# Substitutions in a nanobody against an orphan protein from Gammaproteobacteria

The target is an orphan protein from Gammaproteobacteria: MSVIFHRIKEGEFIRLAQAHGINDIFIQESQITPNKYHLLGINTQTKIGYVVRHGRTDSMREWRLDILAALIKRLGFTCFNVRMNPDYTD

The starting nanobody, numbered sequentially along its chain: QLQLVESGGGLVQAGGSMRLSCAASGFIFLYKMGWHRQAPGKQRELVAKIAGRGTKYDDSVKGRFTISRDNTKNTVYLQMNSLKVEDTAVYYCAAGWDPNSNEWDYWGQGTQVTVSS

The two are predicted to dock like this:
Amino acid sequence: MSVIFHRIKEGEFIRLAQAHGINDIFIQESQITPNKYHLLGINTQTKIGYVVRHGRTDSMREWRLDILAALIKRLGFTCFNVRMNPDYTD
Amino acid sequence: QLQLVESGGGLVQAGGSMRLSCAASGFIFLYKMGWHRQAPGKQRELVAKIAGRGTKYDDSVKGRFTISRDNTKNTVYLQMNSLKVEDTAVYYCAAGWDPNSNEWDYWGQGTQVTVSS
């Protein structure tokens, strides 16, 4: 899969989703913060992806799963993928 | 379309150290990242991989090599210490979408590491 991701603000993400510029949504477990997730979306036709960042920084925003599920539902999605970090052991 | 470019390879004496870098054209936090190596006449083998906060190493390099990444720079590193002649190989950076599979979707062109006695 060949998708280019851009960091955008939450308001821009919402606008894109409402305008059908995002039609596939998933969340990615944080590498830093337990039980927090990043919000991502893809336009499956253009292969452009988006990840939500904080307003004035490049850091990617993190949410609890229940809060993210409520946001995603308000955007009109009834399902989404959750990507979790693996349990690598050495 | 994730492009990976390795650097830092070269010639080093046994017992020495070397750090490899892998620059990516996209966000690496979405992928498992790994280093593989291929010695002449041998199959390419996984050396180390990282995803989330977890790492895993081949037994032959455990305790000597350290994989790390800087997500803000989209760069993966392999710190190689106590190098042995048998570590001589072309080292490849790789990325895979499915962190639980043995599949790797993107590969760099490789960088030569030569360890002399």

All structures and outcomes here are computed predictions, and none has been confirmed by experiment.

## G54V

With G54V in CDR2, the candidate is predicted to bind far more weakly than its parent, the starting nanobody. G54 only grazes target Y88, and with valine there the binder cannot be placed reliably. Glycine may allow a backbone shape or close approach that a β-branched side chain hinders.

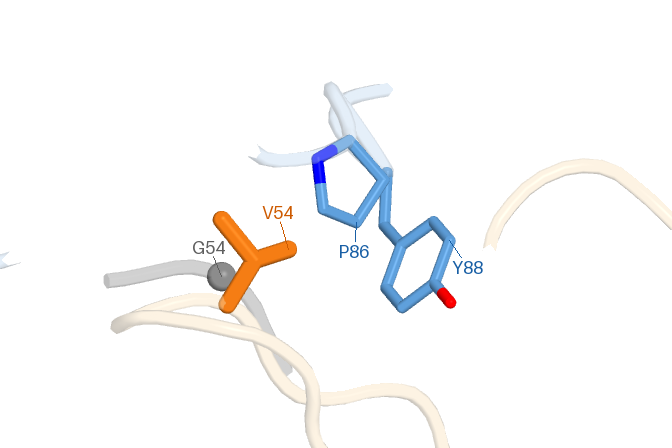
G54V, with the old residue in gray, the new one in orange, and target P86 and Y88 in blue. Only one of the repeated predictions is pictured each time, with dashes for its possible hydrogen bonds; only those that persist from model to model count as bonds in the text.

## G52N and R53F

Pairing G52N with R53F in CDR2 gives much weaker predicted binding. In the parent, G52 lies at the edge of target Q31 and N85, while R53 rests against Q31 and hydrogen bonds to the backbone of target I32. Phenylalanine cannot supply that bond, but the candidate has no dependable pose, and either substitution could be responsible.

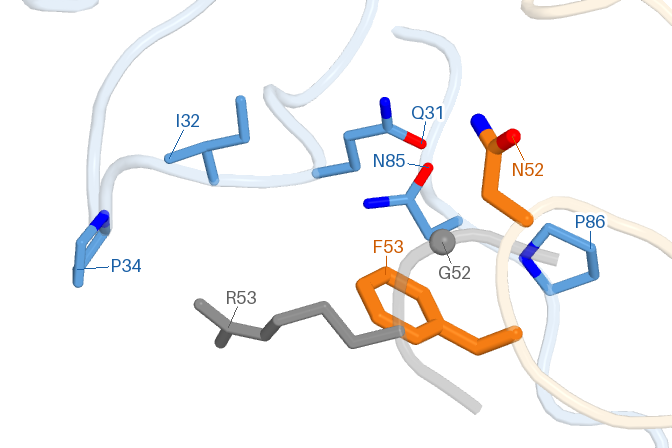
G52N and R53F beside target Q31, I32, P34, N85 and P86.

## A51V and K56Q

The candidate carrying A51V and K56Q in CDR2 is predicted to bind far more weakly. A51 fits its methyl group against target P86 and Y88, and K56 hydrogen bonds to the backbone of target T89. Valine may crowd the rings, or glutamine may miss the backbone, but the new complex is too uncertain to tell.

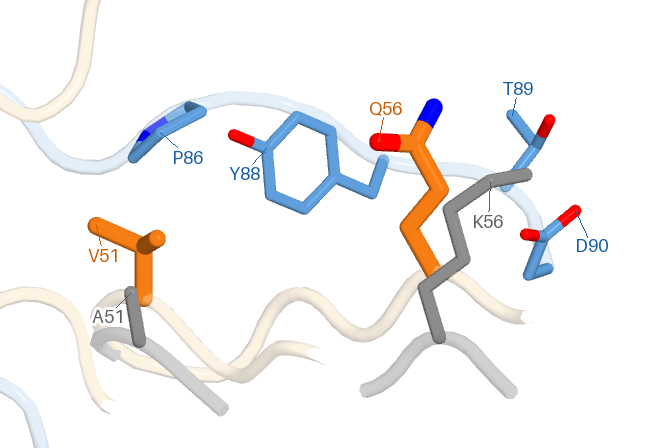
A51V and K56Q with target P86, Y88, T89 and D90.

## A51I

A51I alone sharply weakens predicted binding and leaves no reliable pose. A change at this position is therefore enough to upset the modelled interface. Isoleucine is hydrophobic enough for target P86 and Y88, so its branched bulk is the likelier problem.

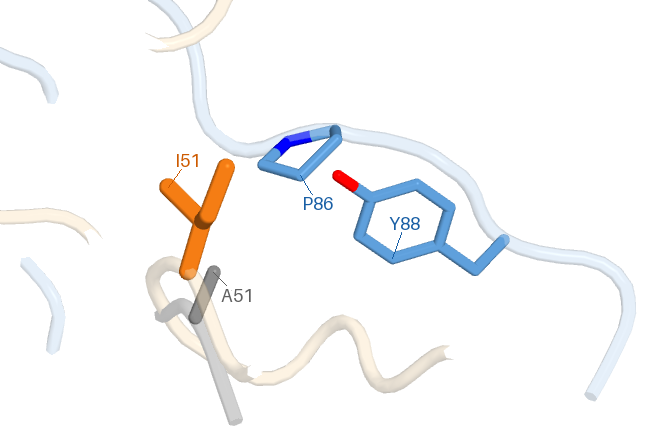
A51I next to target P86 and Y88.

## T55D

T55D, in CDR2, leaves predicted binding about the same. Threonine and aspartate both sit at the fringe of target Y88, T89 and D90, which may be why the charge is tolerated. Binder R53 and K56 lose their hydrogen bonds to the target backbone at no evident net cost. The parent is kept.

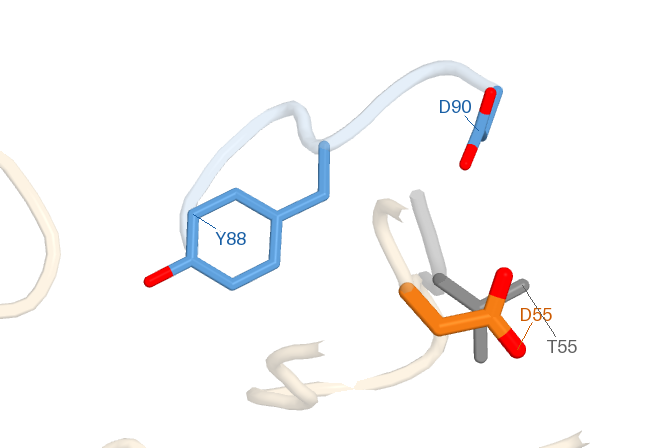
T55D with target Y88 and D90.

## L30V and G54Y

With L30V in CDR1 and G54Y in CDR2, the nanobody is predicted to bind more weakly. L30 lies against F5 and L40 on the target's strands, and its backbone hydrogen bonds to target R83. The shorter valine keeps no stable contact. Y54 reaches target P86 and Y88, and binder D98 gains a salt bridge to R83, but the pose moves and binder K49 leaves Y88. Losing the leucine's hydrophobic fit may outweigh these gains.

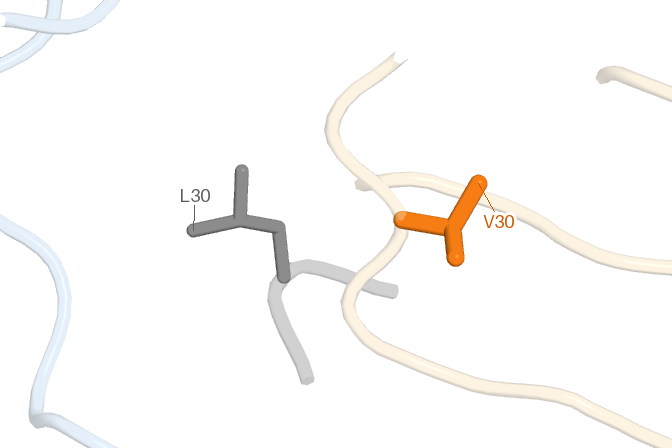
L30V, with the old binder laid onto the new pose and no target residue near enough to draw.

## G52Q and K56I

Predicted binding falls steeply with G52Q and K56I, and no trustworthy complex emerges. Glutamine adds bulk near target Q31 and N85, while isoleucine cannot repeat lysine's hydrogen bond to target T89. Since the T55D candidate manages without that bond, its loss seems an incomplete explanation.

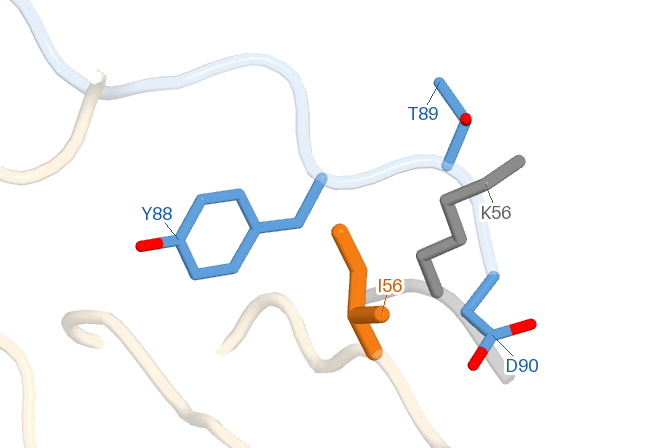
K56I beside target Y88, T89 and D90.

## G52M and P99M

Combining G52M with P99M in CDR3 yields a candidate predicted to bind more weakly. M52 settles against target Q31 and N85, and M99 preserves proline's contact with target P86 and its backbone hydrogen bond to Y88. The cost may lie elsewhere, as binder F29 loses its contact with target Q28 and its backbone hydrogen bond to Q31.

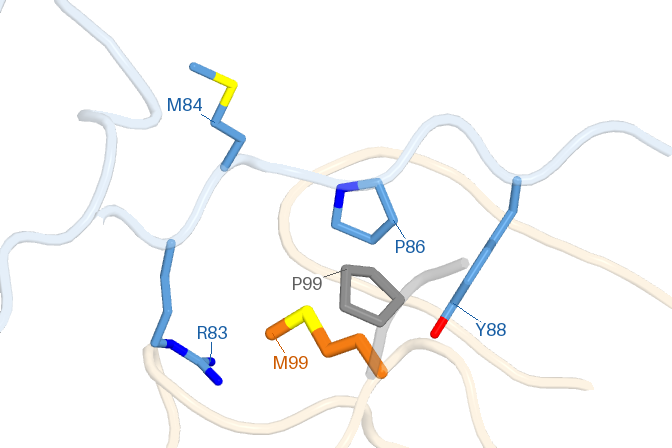
P99M with target R83, M84, P86 and Y88.

## G54S and K56Y

G54S with K56Y is predicted to bind about as tightly as the parent. The small serine touches target Y88 and hydrogen bonds to its backbone. Y56 trades lysine's bond to target T89 for contact with Y88 and D90, while binder Y57 and K62 lose contacts with D90. Gains and losses appear to cancel, and neither substitution is carried forward.

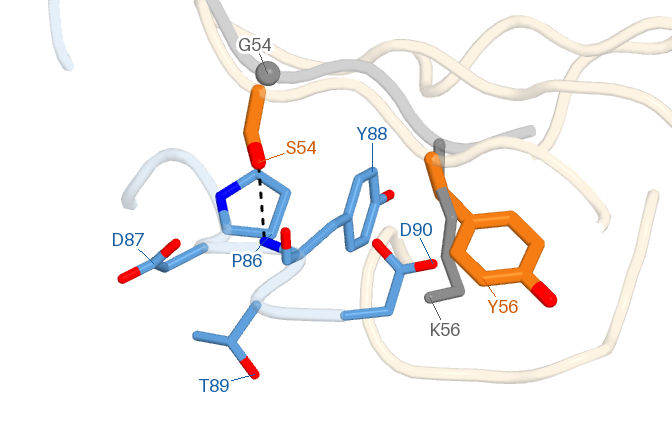
G54S and K56Y along target P86, D87, Y88, T89 and D90.

## K32L

K32L in CDR1 makes predicted binding much weaker. Both lysine and leucine merely brush target Y88, so direct contacts do not explain the result. The binder shifts and its F27 comes away from target F5 and H6, suggesting that K32 helps position CDR1.

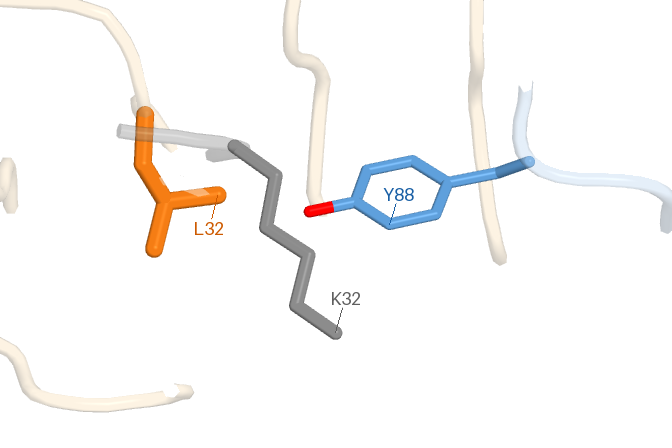
K32L near target Y88.

## F27W and A51W

The candidate with F27W in CDR1 and A51W in CDR2 is predicted to bind more weakly. F27 covers target F5, H6, R7 and V51, whereas W27 meets R7 and M60. W51 spreads over target Q28, Q31, P86 and Y88 and hydrogen bonds to N85. However, the pose changes and binder L30 leaves target L40, so the large rings seem to gain contacts at the expense of the existing fit.

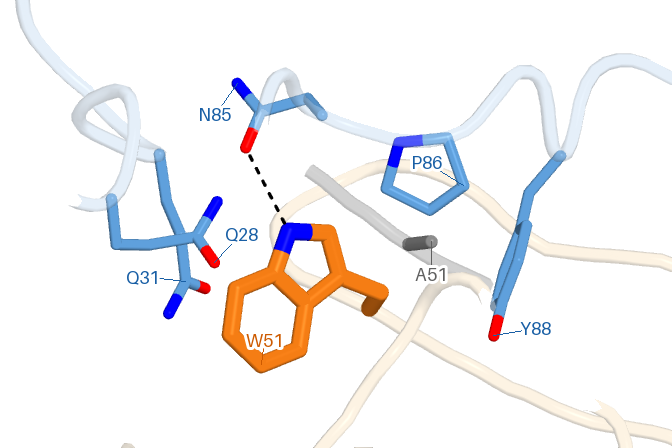
A51W among target Q28, Q31, N85, P86 and Y88.

## Y57R

With Y57R in CDR2, the nanobody is predicted to bind more tightly. Tyrosine lies against D90, the target's last residue, and hydrogen bonds to it through the binder backbone. Arginine keeps that bond and adds a salt bridge, and this charge match probably explains the gain. Binder K56 also comes against target T89, although framework K62 gives up its own salt bridge to D90. This candidate becomes the parent.

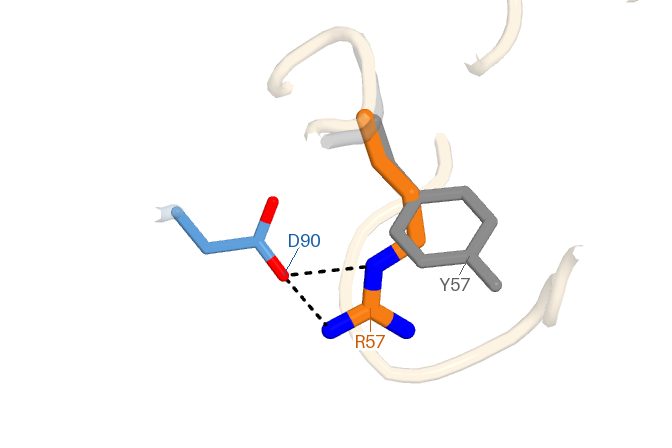
Y57R beside target D90.

## L30I and I50T

Adding L30I and the CDR2 substitution I50T to the new parent weakens predicted binding. L30 contacts target F5, Q28 and L40 and bonds through its backbone to R83, but isoleucine holds none of these. T50 loses a marginal contact with target Y88. In the altered pose, binder I28 replaces F27 against target F5 and R7. As with valine, β-branching may suit position 30 poorly, though neither substitution is tested alone.

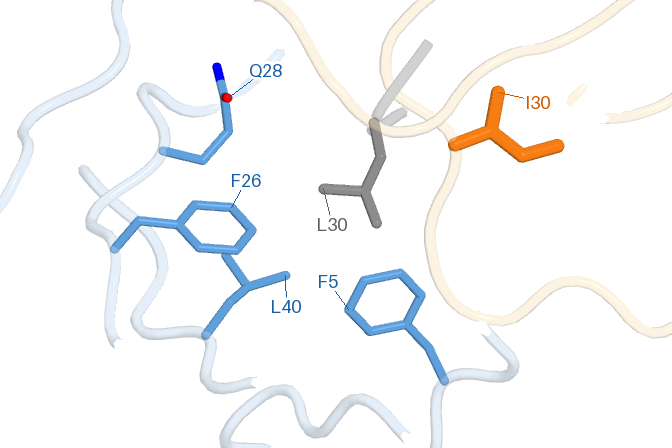
L30I with target F5, F26, Q28 and L40.

## K49L and G52V

K49L and G52V, both in CDR2, give a candidate predicted to bind far more weakly. The parent's K49 leans on target Y88, and G52 sits close to target Q31 and N85. No credible pose remains to show the new contacts. Every replacement of G52 so far accompanies a loss, which hints at a need for glycine, but each comes with a second substitution.

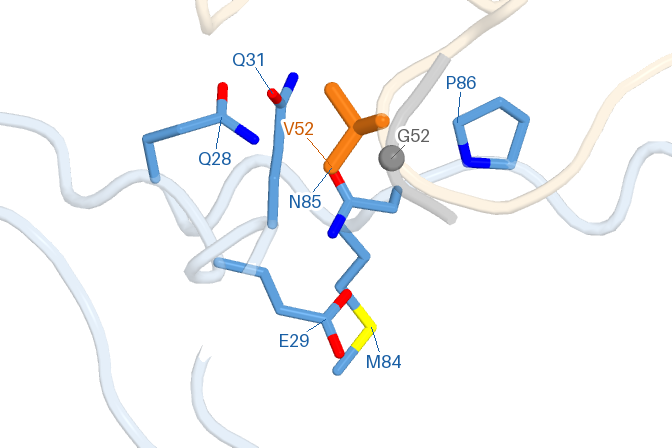
G52V laid onto the parent's pose, with target Q28, E29, Q31, M84, N85 and P86.

## G54W

On its own, G54W greatly weakens predicted binding. Where glycine only skims target Y88, tryptophan reaches Q31, N85, P86 and Y88. Meanwhile binder F29 loses target Q28 and H38, along with its backbone hydrogen bond to Q31. Extra bulk in CDR2 appears to disturb the seating of CDR1.

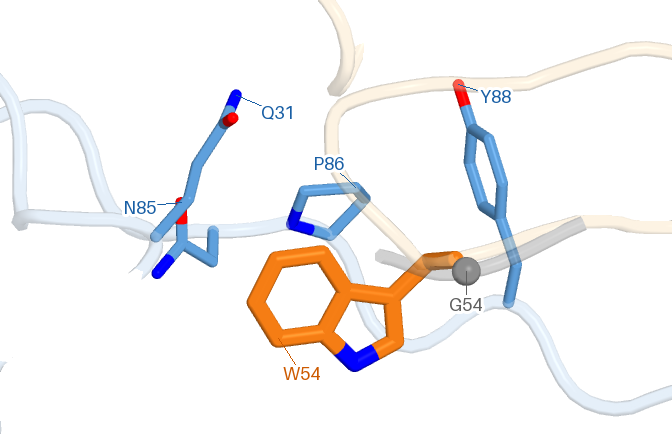
G54W with target Q31, N85, P86 and Y88, the old binder laid onto the new pose.

## F27D and P99W

Together, F27D and P99W are predicted to make the nanobody bind more tightly. D27 gives up phenylalanine's broad contact but stays against target R7 and forms a salt bridge with it. W99 keeps target P86, loses the backbone bond to Y88, and extends to Q28 and R83, whose long side chains can lie along an indole ring. Binder Y31 and R53 gain hydrogen bonds to the backbone of target V3 and S30, respectively. Either substitution may drive the gain, and both join Y57R in the parent.

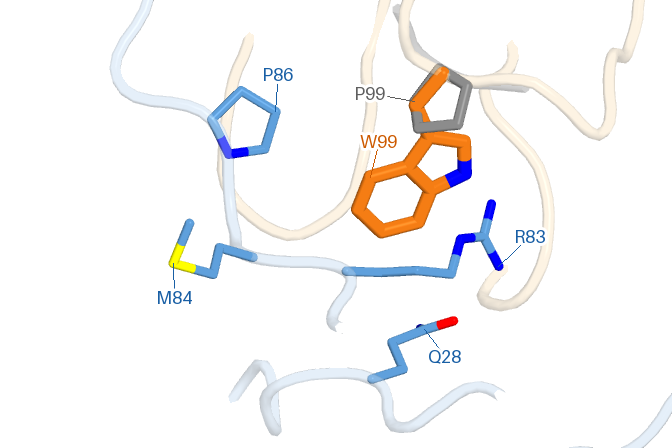
P99W with target Q28, R83, M84 and P86, the old binder laid onto the new pose.

## D27G and Y106N

Much weaker binding is predicted for D27G with Y106N in CDR3. Glycine removes the salt bridge to target R7. Y106 lies against target S2 and hydrogen bonds to the backbone of V3, whereas asparagine only bonds to S2. Binder W97 also loses target L40. The result fits a useful role for D27, although the loss of tyrosine could matter as much. The parent is retained.

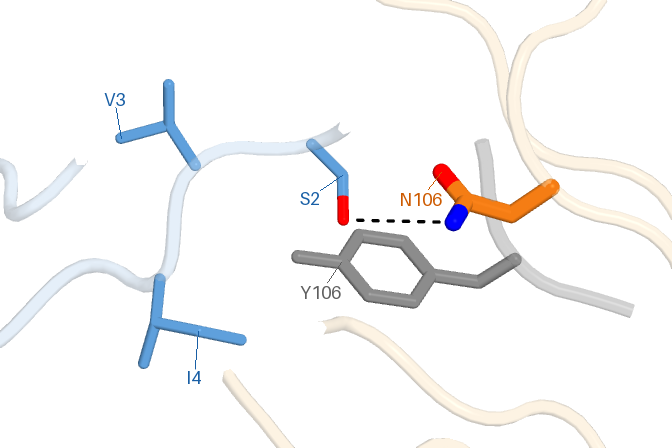
Y106N beside target S2, V3 and I4.

## The final design and what the target favors

The best design overall carries F27D, Y57R and P99W: QLQLVESGGGLVQAGGSMRLSCAASGDIFLYKMGWHRQAPGKQRELVAKIAGRGTKRDDSVKGRFTISRDNTKNTVYLQMNSLKVEDTAVYYCAAGWDWNSNEWDYWGQGTQVTVSS

It is predicted to bind more tightly than the starting nanobody, with moderate confidence in the modelled interface.

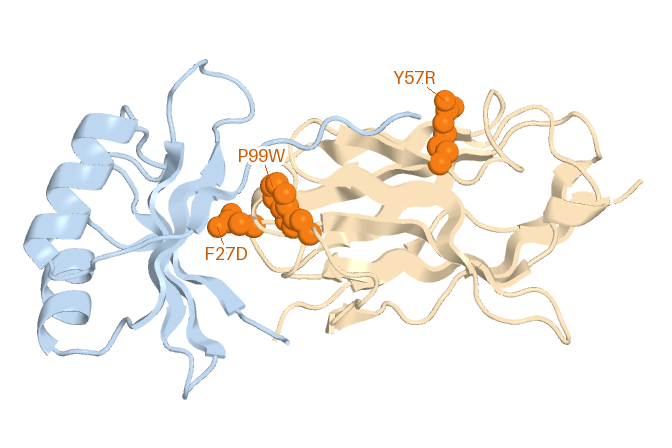
The final complex, with the target pale blue, the binder pale orange, and the side chains changed by F27D, Y57R and P99W as orange spheres.

The predictions favor a hydrophobic center supported by complementary charges. Binder L30 meets target F5, L40 and V51, F29 meets H38 and M60, and W97, never substituted here, covers a patch that includes F26, I42 and R83. The clearest gain comes from arginine at binder position 57, facing target D90. An acidic residue at 27 facing target R7 and a large aromatic at 99 against target Q28, R83 and P86 are favored as a pair. Binder Y106 adds an aromatic ring and a hydrogen bond at the target's N-terminus.

Against the target's loops, the predictions favor small CDR2 residues: alanine at 51, glycine at 52, and glycine or perhaps serine at 54. Positions 55 and 56 allow some variation. They disfavor bulky or β-branched side chains at 51, 52 and 54, leucine in place of K32, and probably β-branching at 30. A larger side chain's new contacts must always be weighed against those it displaces in other loops.